Changing an antibody Fv at its interface with a Paenibacillus Tox-PL domain-containing protein

Target, the Tox-PL protein (possibly a single domain of it): MHEKNPETIPDQNCTLCTIAGLHIPALTPYQVFEQTGYMDGPPHDSEAISAMLVTMKMSDGSYERFATLEEAERAMLQFGDNQKFCVGYASDQDVGHMVAAQKAMGGMYYYDFQNSTHAQLPTSTGYKFYVWPIYS

Starting Fv: VH: EVKLEESGAELVRPGASVTLSCAASGYTFTDSLMHWVKQPPVGGLEWIGTLHPRVGYTAYNQNFKGRATLTADKSSSTAYMELRSLTSEDSAVYYCTRRDDDEDSEYLSNALKYWGQGTSVTVSS VL: DIQMTQSPSSLSASLGGKVTITCQSSQDNSFMYGWYQHKPGKGPRLLIHYFDRLEPDIPSRFSGSGSGRDYSFSISNLEPEDTATYYCLQRYRALRTFGAGTKLELK

Predicted complex (target, then binder):
């Protein structure tokens, strides 16, 4: 049982949805919950997210943190086309969110697996952006 | 203040094993990857492997796979590297190292900022 | 297999001059984990994290640049204390690879 959020509904959790959607083959958020024991954390809880990704064999847990979306995108664009990422963002006034990202056709594209929609990330000041490259 | 204190110098025979330790303080040991790096007397730095102490994840340089084992003791905040089947080519200084964790930094990368003082291993012929 | 080409393997340069060291990866999707200075009897020292971000206490005469597979590191206004071996570090998936190193000697 996850101590911080024992009654969390996995398909309403942005972290579980994003990890599940990026996994190959695709998983449900419930399957990720079962495999990780649901290590609850908001998108800025980089330790918990790294441990989940390592457990799912999707990453070595390494991430970068950026003060702006522009700097995060510059770093992600250094990768080759089709590279995928987990991207978390949060501020002191916003508990934050997690989305999938992919480099395609020279640009960055974001998908919100929790809400099943393309995402727009904040450009306002005060956000921090956490980027995990996902194994291809 | 982050500190990585490594065990003392080792003089060992060919074919033996050695276990080096790296005692961590000044941060939460389970929160960060620990890396091990070899510096031979001739030649350059070589990454040996990486351990995530919280989940037990390990990854190894192919040159050391099968001969090196990385472990950790969470209760003592200590990382270990066992290196087996030693030859004279294993004579080197061995470092444990980790990235910066400054929460106030504008950017946080996985570059290796904190280094132990190094452990000298001499394999006598 | 990741192969790193760090060039040159050694340099001799004059005080007050400038040197440039390069690293090239054999693989796309490699990521730079910085430039390091190593002096005999001391542990390695991080100078530049990422590929171009100077560490807080490192003089601005050190710099880094690059993109894709090709990265450069420069030291201007060379001082005697800059005699050292310099390394790049790159990551591909879980693998980390140092360049072979560049020995810099001032004369």
């Amino acid at each position: 049982m996850h101590e911080k959020n024992p009654e969390t509904i996995p398909d309403q959790n942005c972290t579980l949805c994003t990890i599940a959607g990026l996994h190959i083959p695709a998983l449900t958020p419930y399957q990720v919950f079962e495999q990780t024991g649901y290590m609850d954390g908001p998108p800025h809880d980089s330790e918990a997210i790294s441990a989940m990704l390592v457990t799912m064999k999707m990453s070595d847990g390494s991430y970068e943190r950026f003060a702006t979306l522009e700097e995060a995108e510059r770093a992600m664009l250094q990768f080759g086309d089709n590279q995928k990422f987990c991207v978390g963002y949060a501020s002191d006034q916003d508990v934050g969110h997690m989305v999938a990202a992919q480099k395609a056709m020279g640009g960055m594209y974001y998908y919100d697996f929790q809400n099943s929609t393309h995402a727009q990330l904040p450009t306002s000041t005060g956000y921090k952006f956490y980027v995990w490259p996902i194994y291809s | 203040e982050v500190k990585l204190e490594e065990s003392g110098a080792e003089l060992v025979r060919p074919g033996a094993s050695v276990t080096l330790s790296c005692a961590a303080s000044g941060y939460t040991f389970t929160d960060s990857l620990m890396h091990w790096v070899k510096q031979p007397p001739v030649g350059g730095l070589e990454w040996i492997g990486t351990l995530h102490p919280r989940v037990g994840y390990t990854a190894y340089n192919q040159n050391f796979k099968g001969r090196a084992t990385l472990t950790a003791d969470k209760s003592s905040s200590t990382a270990y590297m066992e290196l087996r089947s030693l030859t004279s080519e294993d004579s080197a200084v061995y470092y444990c190292t980790r990235r910066d964790d400054d929460e106030d930094s504008e950017y946080l990368s996985n570059a290796l900022k904190y280094w132990g003082q190094g452990t000298s291993v001499t394999v006598s012929s | 297999d990741i192969q790193m080409t760090q060039s040159p393997s050694s340099l001799s340069a004059s005080l007050g001059g400038k040197v440039t060291i390069t690293c090239q990866s054999s693989q796309d999707n490699s990521f730079m984990y910085g430039w390091y200075q190593h002096k005999p009897g001391k542990g390695p020292r991080l100078l530049i994290h990422y590929f171009d971000r100077l560490e807080p206490d490192i003089p601005s005469r050190f710099s880094g640049s690059g993109s894709g597979r090709d990265y450069s590191f420069s030291i201007s206004n060379l001082e005697p204390e800059d005699t050292a071996t310099y390394y790049c570090l790159q990551r591909y998936r879980a693998l980390r690879t140092f360049g072979a190193g560049t020995k810099l000697e001032l004369k």

The site centred on the target strand E64, R65 and F66, with loop residues D60, S62 and Y63 leading into it. Two helices also contributed, one carrying E47, A51 and V54, the other E71, R74 and Q78. The complexes were modelled, so every outcome below is a prediction rather than a measurement. HC and LC mark the binder's heavy and light chains, and numbering is sequential along each chain.

1. HC S109R changed a CDR-H3 serine that only grazed target E64. The result was a large predicted loss against the starting design. The variant could not be placed reliably on the target. Arginine complements glutamate in charge, but there may have been too little room for it.

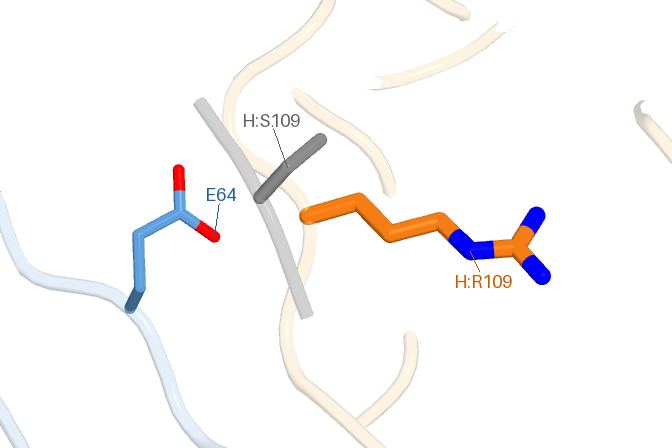
HC S109R near target E64, with the old side chain in gray, the new one in orange and target residues in blue. Each close-up shows one of several predicted models, with close polar atoms joined by dashes; the text goes by what most predictions agree on, which may be fewer bonds.

2. HC D31H+R99K replaced a CDR-H1 aspartate lying against the like-charged target E47 and a CDR-H3 arginine that touched and hydrogen-bonded to target Y63. The modelled interface deteriorated sharply, leaving no dependable pose. Lysine may have failed to reproduce arginine's reach and bonding, though the histidine could also have been responsible.

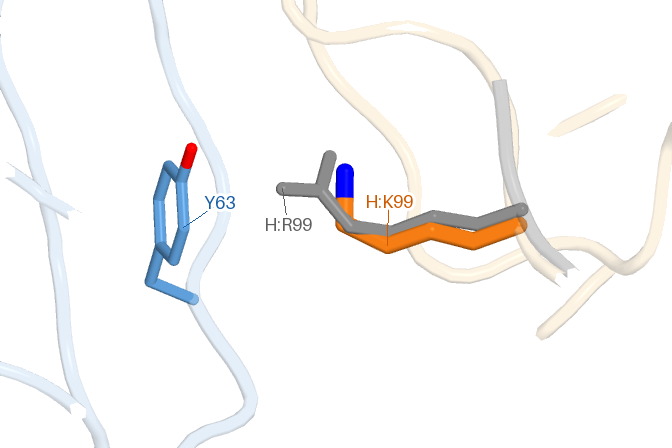
HC R99K beside target Y63, with the variant superposed on the earlier design's pose.

3. HC R54M+E103D altered a CDR-H2 arginine resting on target E47 and A51, and a CDR-H3 glutamate with a salt bridge to target R65 and backbone hydrogen bonds to R65 and K128. The pair was far inferior by the score, and its placement was uncertain. Removing a positive charge near E47 and shortening the acid that reached R65 were both plausible costs.

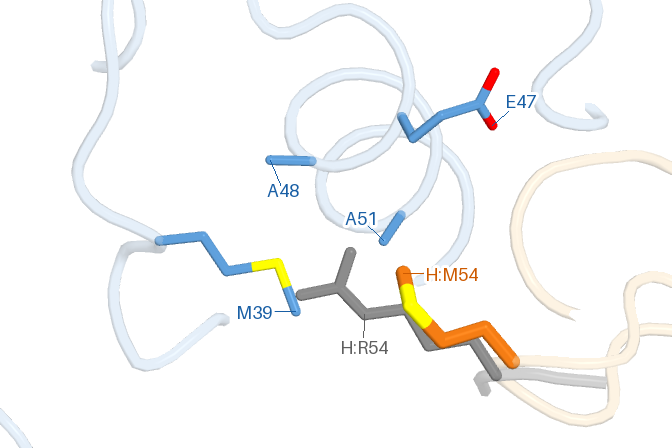
HC R54M among target M39, E47, A48 and A51.

4. HC L33Y+L108Y + LC R93V involved three loops. HC L33 brushed target D60 and S62, HC L108 lay against target R65 and paired with its backbone, and LC R93 touched target Y135 and bonded to the S136 backbone. The combination was predicted to weaken binding greatly. No clear binding mode emerged. The two rings may have crowded the interface, but no change was isolated.

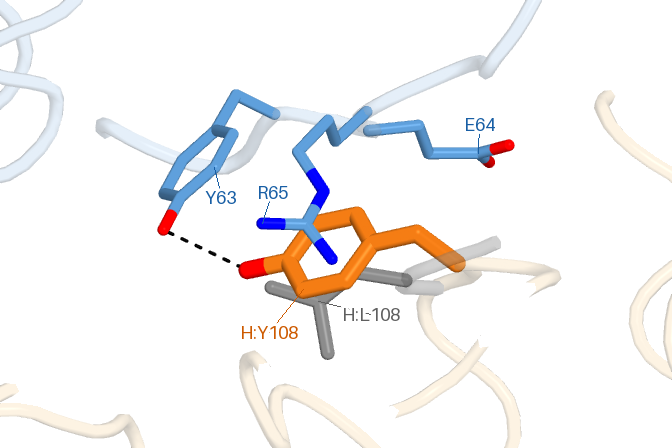
HC L108Y alongside target Y63, E64 and R65.

5. LC Y50L changed a CDR-L2 tyrosine that had no consistent contact with the target. The modelled interface improved, and this became the running best. The leucine settled against target F66, although LC R96 lost its hydrogen bond to target S62. A compact, branched hydrophobe probably fitted beside the phenyl ring better than tyrosine had.

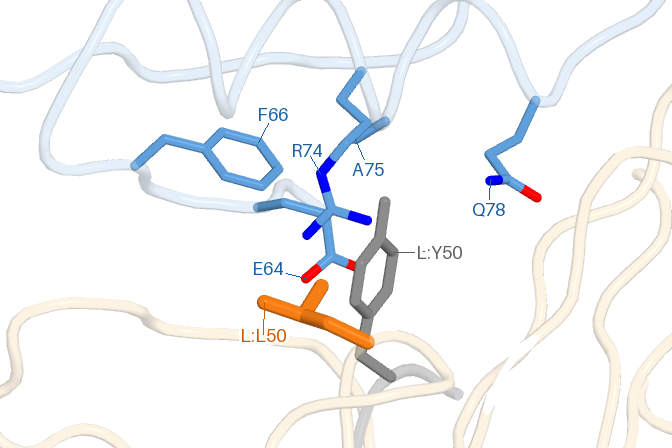
LC Y50L with target E64, F66, R74, A75 and Q78.

6. HC S109N + LC R93L, added on top of LC Y50L, replaced the serine at the edge of target E64 and the arginine against target Y135. A large predicted loss followed, with no trustworthy pose. Asparagine may have been too bulky for HC 109, or LC 93 may have needed a long, basic side chain.

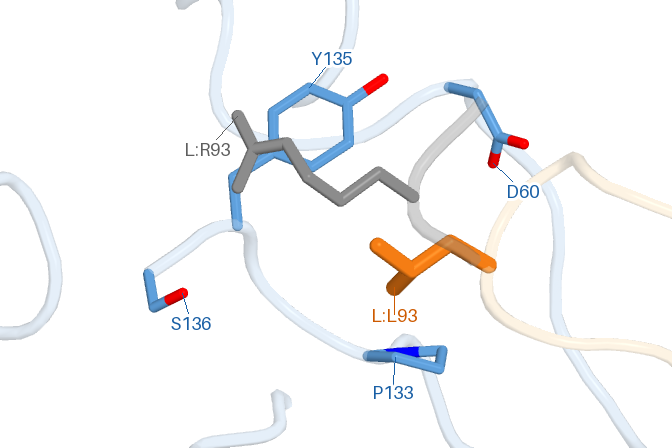
LC R93L near target D60, P133, Y135 and S136.

7. HC S109V changed the same serine next to target E64, this time alone. It was far inferior to the running best by the score, and the complex was too uncertain to yield contacts. Charged, polar and hydrophobic replacements had now all appeared in poor variants, suggesting that serine's small size or its hydroxyl helped shape CDR-H3.

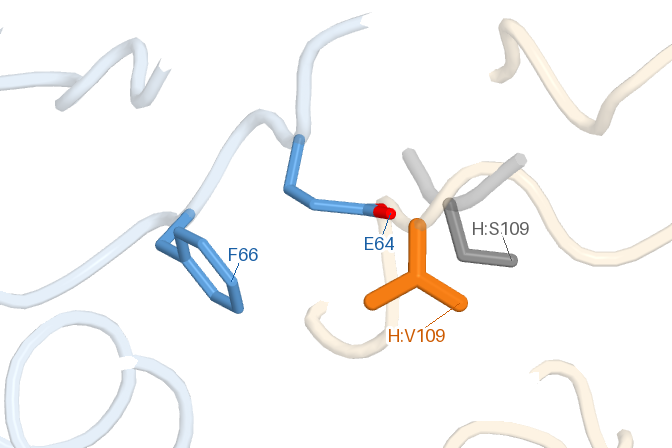
HC S109V beside target E64 and F66.

8. HC D31Y put a neutral aromatic residue in place of the aspartate against target E47. Predicted binding was essentially unchanged, and the change was not kept. The tyrosine also touched E47, and HC R54 picked up contact with target A51. The closeness of the two acids apparently cost little.

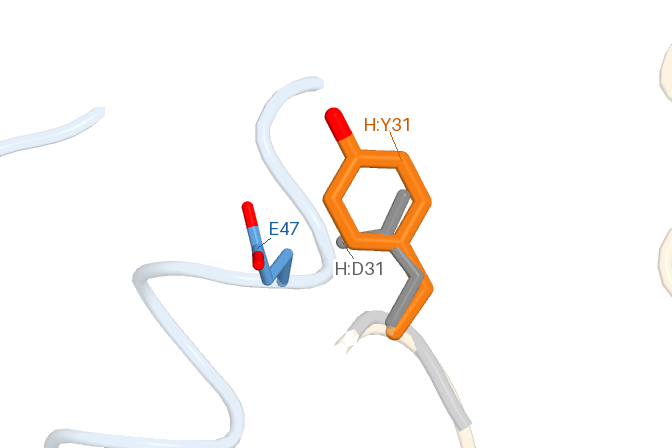
HC D31Y next to target E47.

9. HC L33M+Y57D changed a CDR-H1 leucine touching target S62 and a CDR-H2 tyrosine lying on target V54 and D60. The pair was predicted to strengthen binding and was carried forward. Methionine stayed on S62 and aspartate kept only the V54 contact, while HC R99 lost a hydrogen bond to the target Y63 backbone. These contacts did not explain the gain, and neither change could be credited alone.

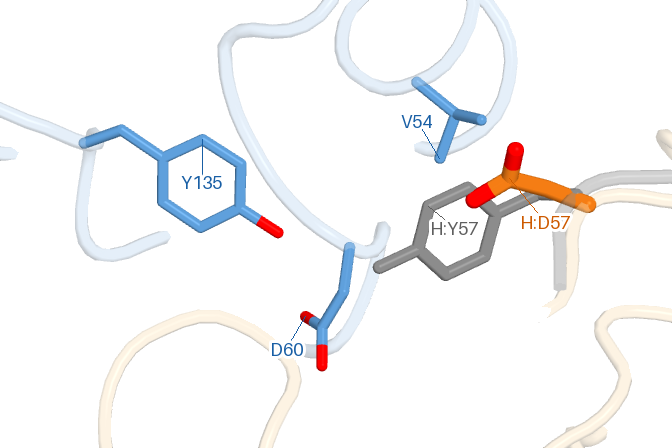
HC Y57D with target V54, D60 and Y135.

10. HC D31Y+L108D + LC N29G replaced the aspartate by target E47, the leucine on target Y63 and R65, and a CDR-L1 asparagine that bonded to the target G80 backbone and touched Q83. The modelled interface deteriorated greatly, and the binder shifted. HC Y31 stayed by E47, but LC G29 made no lasting contact. HC D108 gained a hydrogen bond to Y63 and a salt bridge with R65 while losing the backbone pairing. The new polar bonds may have been worth less than the lost backbone bonds.

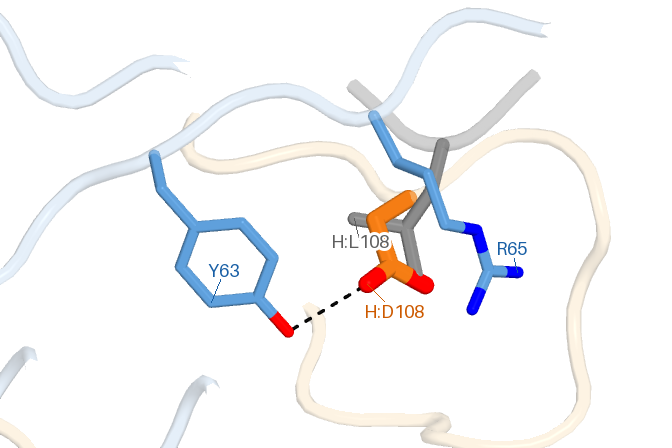
HC L108D beside target Y63 and R65.

11. HC D102E+L108R+S109A fell entirely within CDR-H3. The aspartate had a backbone hydrogen bond to target R65, the leucine contacted target Y63 and R65, and the serine skimmed target E64. This brought a large predicted loss, and the Fv found no convincing position. An arginine next to R65 could have been repelled, though either of the other changes might have disturbed the loop.

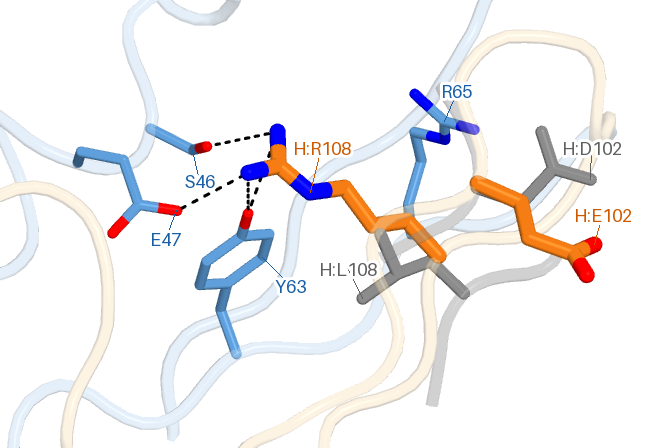
HC L108R and HC D102E with target S46, E47, Y63 and R65.

12. LC R91T changed a CDR-L3 arginine that formed a salt bridge with target D60 and a hydrogen bond to S62. It was predicted to weaken binding severely, and no reliable pose remained. Threonine is short and neutral, so the likely cause was loss of the charge and reach needed to engage D60.

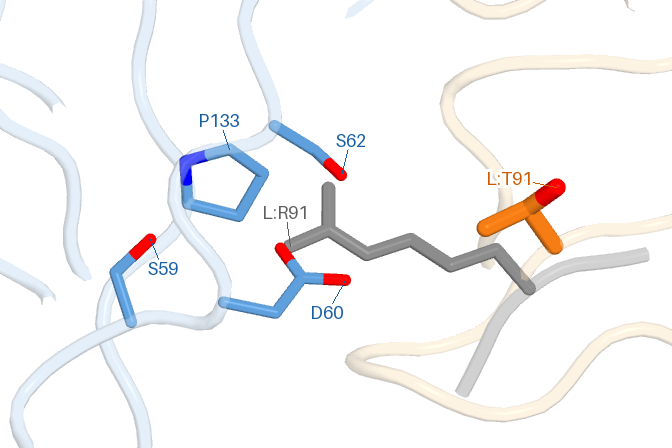
LC R91T near target S59, D60, S62 and P133.

13. HC D57V replaced the aspartate introduced in trial 9, which rested on target V54. The variant was far inferior by the score. Valine still touched V54, but the binder moved: HC S105 lost its backbone hydrogen bond to target R65, and HC L108 took over from HC Y107 on target F66. Since aspartate and valine are similar in size, charge or polarity here may have helped set the orientation.

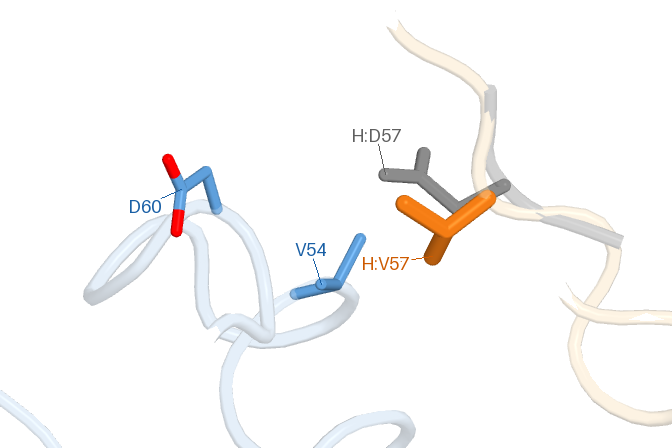
HC D57V by target V54 and D60, with the previous binder superposed on the variant's pose.

14. HC D31Y+S32G + LC R93K changed the aspartate against target E47, the adjacent serine, which had no regular target contact, and the arginine on target Y135. The set gave a predicted gain and became the running best. Tyrosine and lysine kept their predecessors' partners, and HC G32 made a backbone hydrogen bond to E47. HC R54 left E47 and bonded to target Y38, while HC M33 reached target D60 and HC H52 reached target V54. HC D31Y alone had been neutral on an earlier background, so glycine may have let CDR-H1 settle differently, but its effect was not isolated.

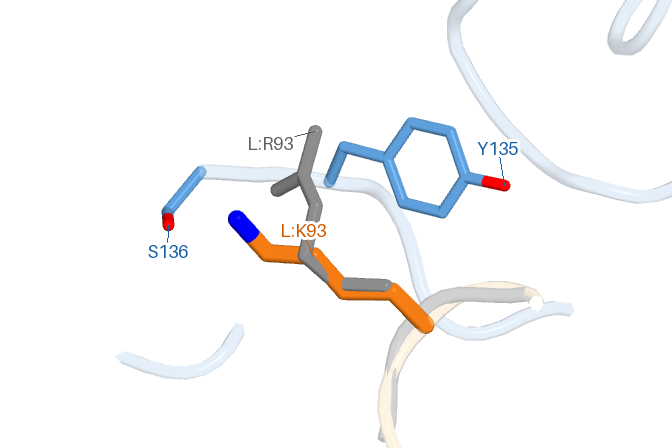
LC R93K beside target Y135 and S136.

15. HC Y31L+Y107W + LC R91K changed three contacting residues. HC Y31 touched target E47, HC Y107 lay across target F66, A67 and E71 and hydrogen-bonded to E71, and LC R91 paired with target D60 and touched P133. The modelled interface deteriorated. Leucine kept the E47 contact and lysine kept the D60 salt bridge without P133, but tryptophan only brushed target R65 and F66. Losing the fit and hydroxyl of HC Y107 probably contributed, although the contacts gained by HC M33, H52 and R54 also disappeared.

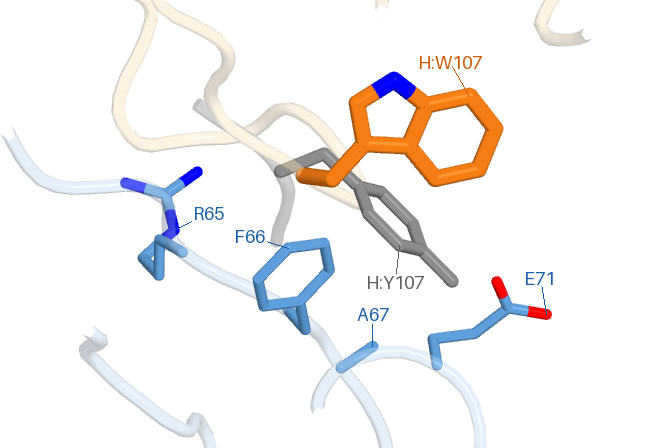
HC Y107W with target R65, F66, A67 and E71.

16. LC F31W enlarged a CDR-L1 ring seated on target E64, A75 and F79. It was about level with the running best by the score and was not adopted. Tryptophan retained those contacts, reached target V131 and P133, and hydrogen-bonded to the A75 backbone. Possibly offsetting this, LC R53 came close to the like-charged target R74, and HC R99 no longer rested on target Y63.

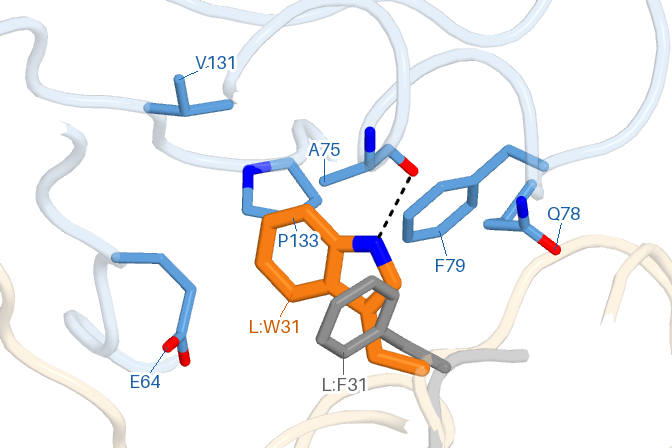
LC F31W among target E64, A75, Q78, F79, V131 and P133.

17. LC R96Y replaced the other CDR-L3 arginine with a salt bridge to target D60 and a hydrogen bond to S62. The outcome was a predicted loss. Tyrosine made only glancing contact with S62, and a salt bridge between HC D57 and target K57 was also lost. A neutral ring presumably could not stand in for the positive charge facing D60.

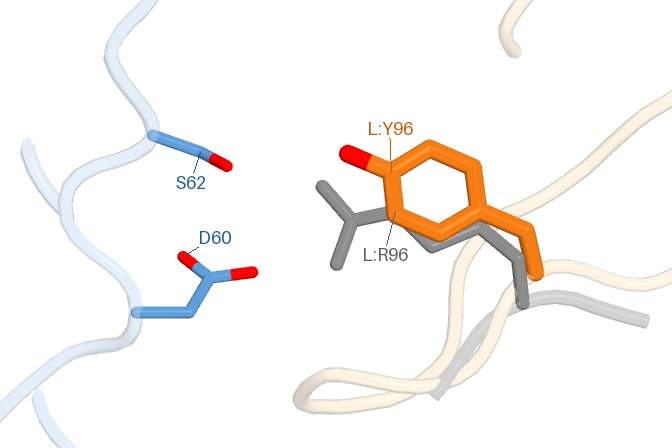
LC R96Y near target D60 and S62.

The best design overall came from trial 14 and carried HC D31Y+S32G+L33M+Y57D + LC Y50L+R93K. It was far superior to the start by the score, and its interface was predicted with confidence.

Final Fv: VH: EVKLEESGAELVRPGASVTLSCAASGYTFTYGMMHWVKQPPVGGLEWIGTLHPRVGDTAYNQNFKGRATLTADKSSSTAYMELRSLTSEDSAVYYCTRRDDDEDSEYLSNALKYWGQGTSVTVSS VL: DIQMTQSPSSLSASLGGKVTITCQSSQDNSFMYGWYQHKPGKGPRLLIHLFDRLEPDIPSRFSGSGSGRDYSFSISNLEPEDTATYYCLQRYKALRTFGAGTKLELK

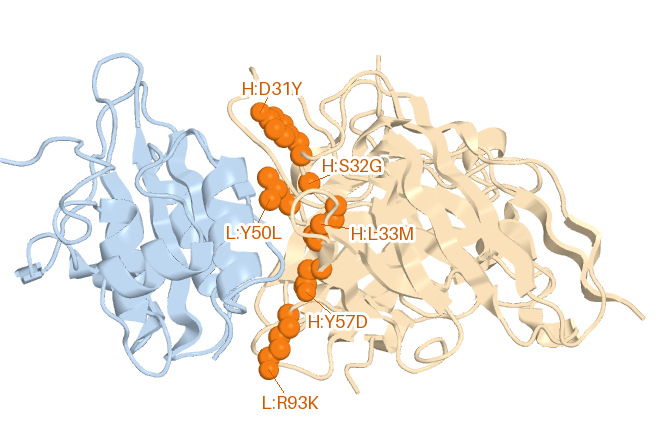
The whole final complex, with the target in pale blue, the binder in pale orange and side chains that differ from the start as orange spheres.

The predictions favored a binder that ran CDR-H3 along the target's central strand. HC L108 paired with the target R65 backbone, HC N110 bonded to target Y63 and E64, and HC Y107 offered a ring to target F66 and a hydrogen bond to E71. Serine was preferred at HC 109 despite its slight contact. Facing target D60 and S62, the models favored long, positive side chains, with arginine at both LC 91 and LC 96.

Around that core, they favored leucine at LC 50 against target F66 and aspartate over valine at HC 57, near target V54 and K57. Either phenylalanine or tryptophan served at LC 31. HC Y31, G32 and M33 and LC K93 were favored only as parts of combinations.

The changes to avoid, on these predictions, were removing the charges facing target D60 and altering the tested CDR-H3 positions: every variant with a change in that loop lost ground, though most carried several changes. An added salt bridge or a larger ring did not guarantee a predicted gain when contacts elsewhere were given up.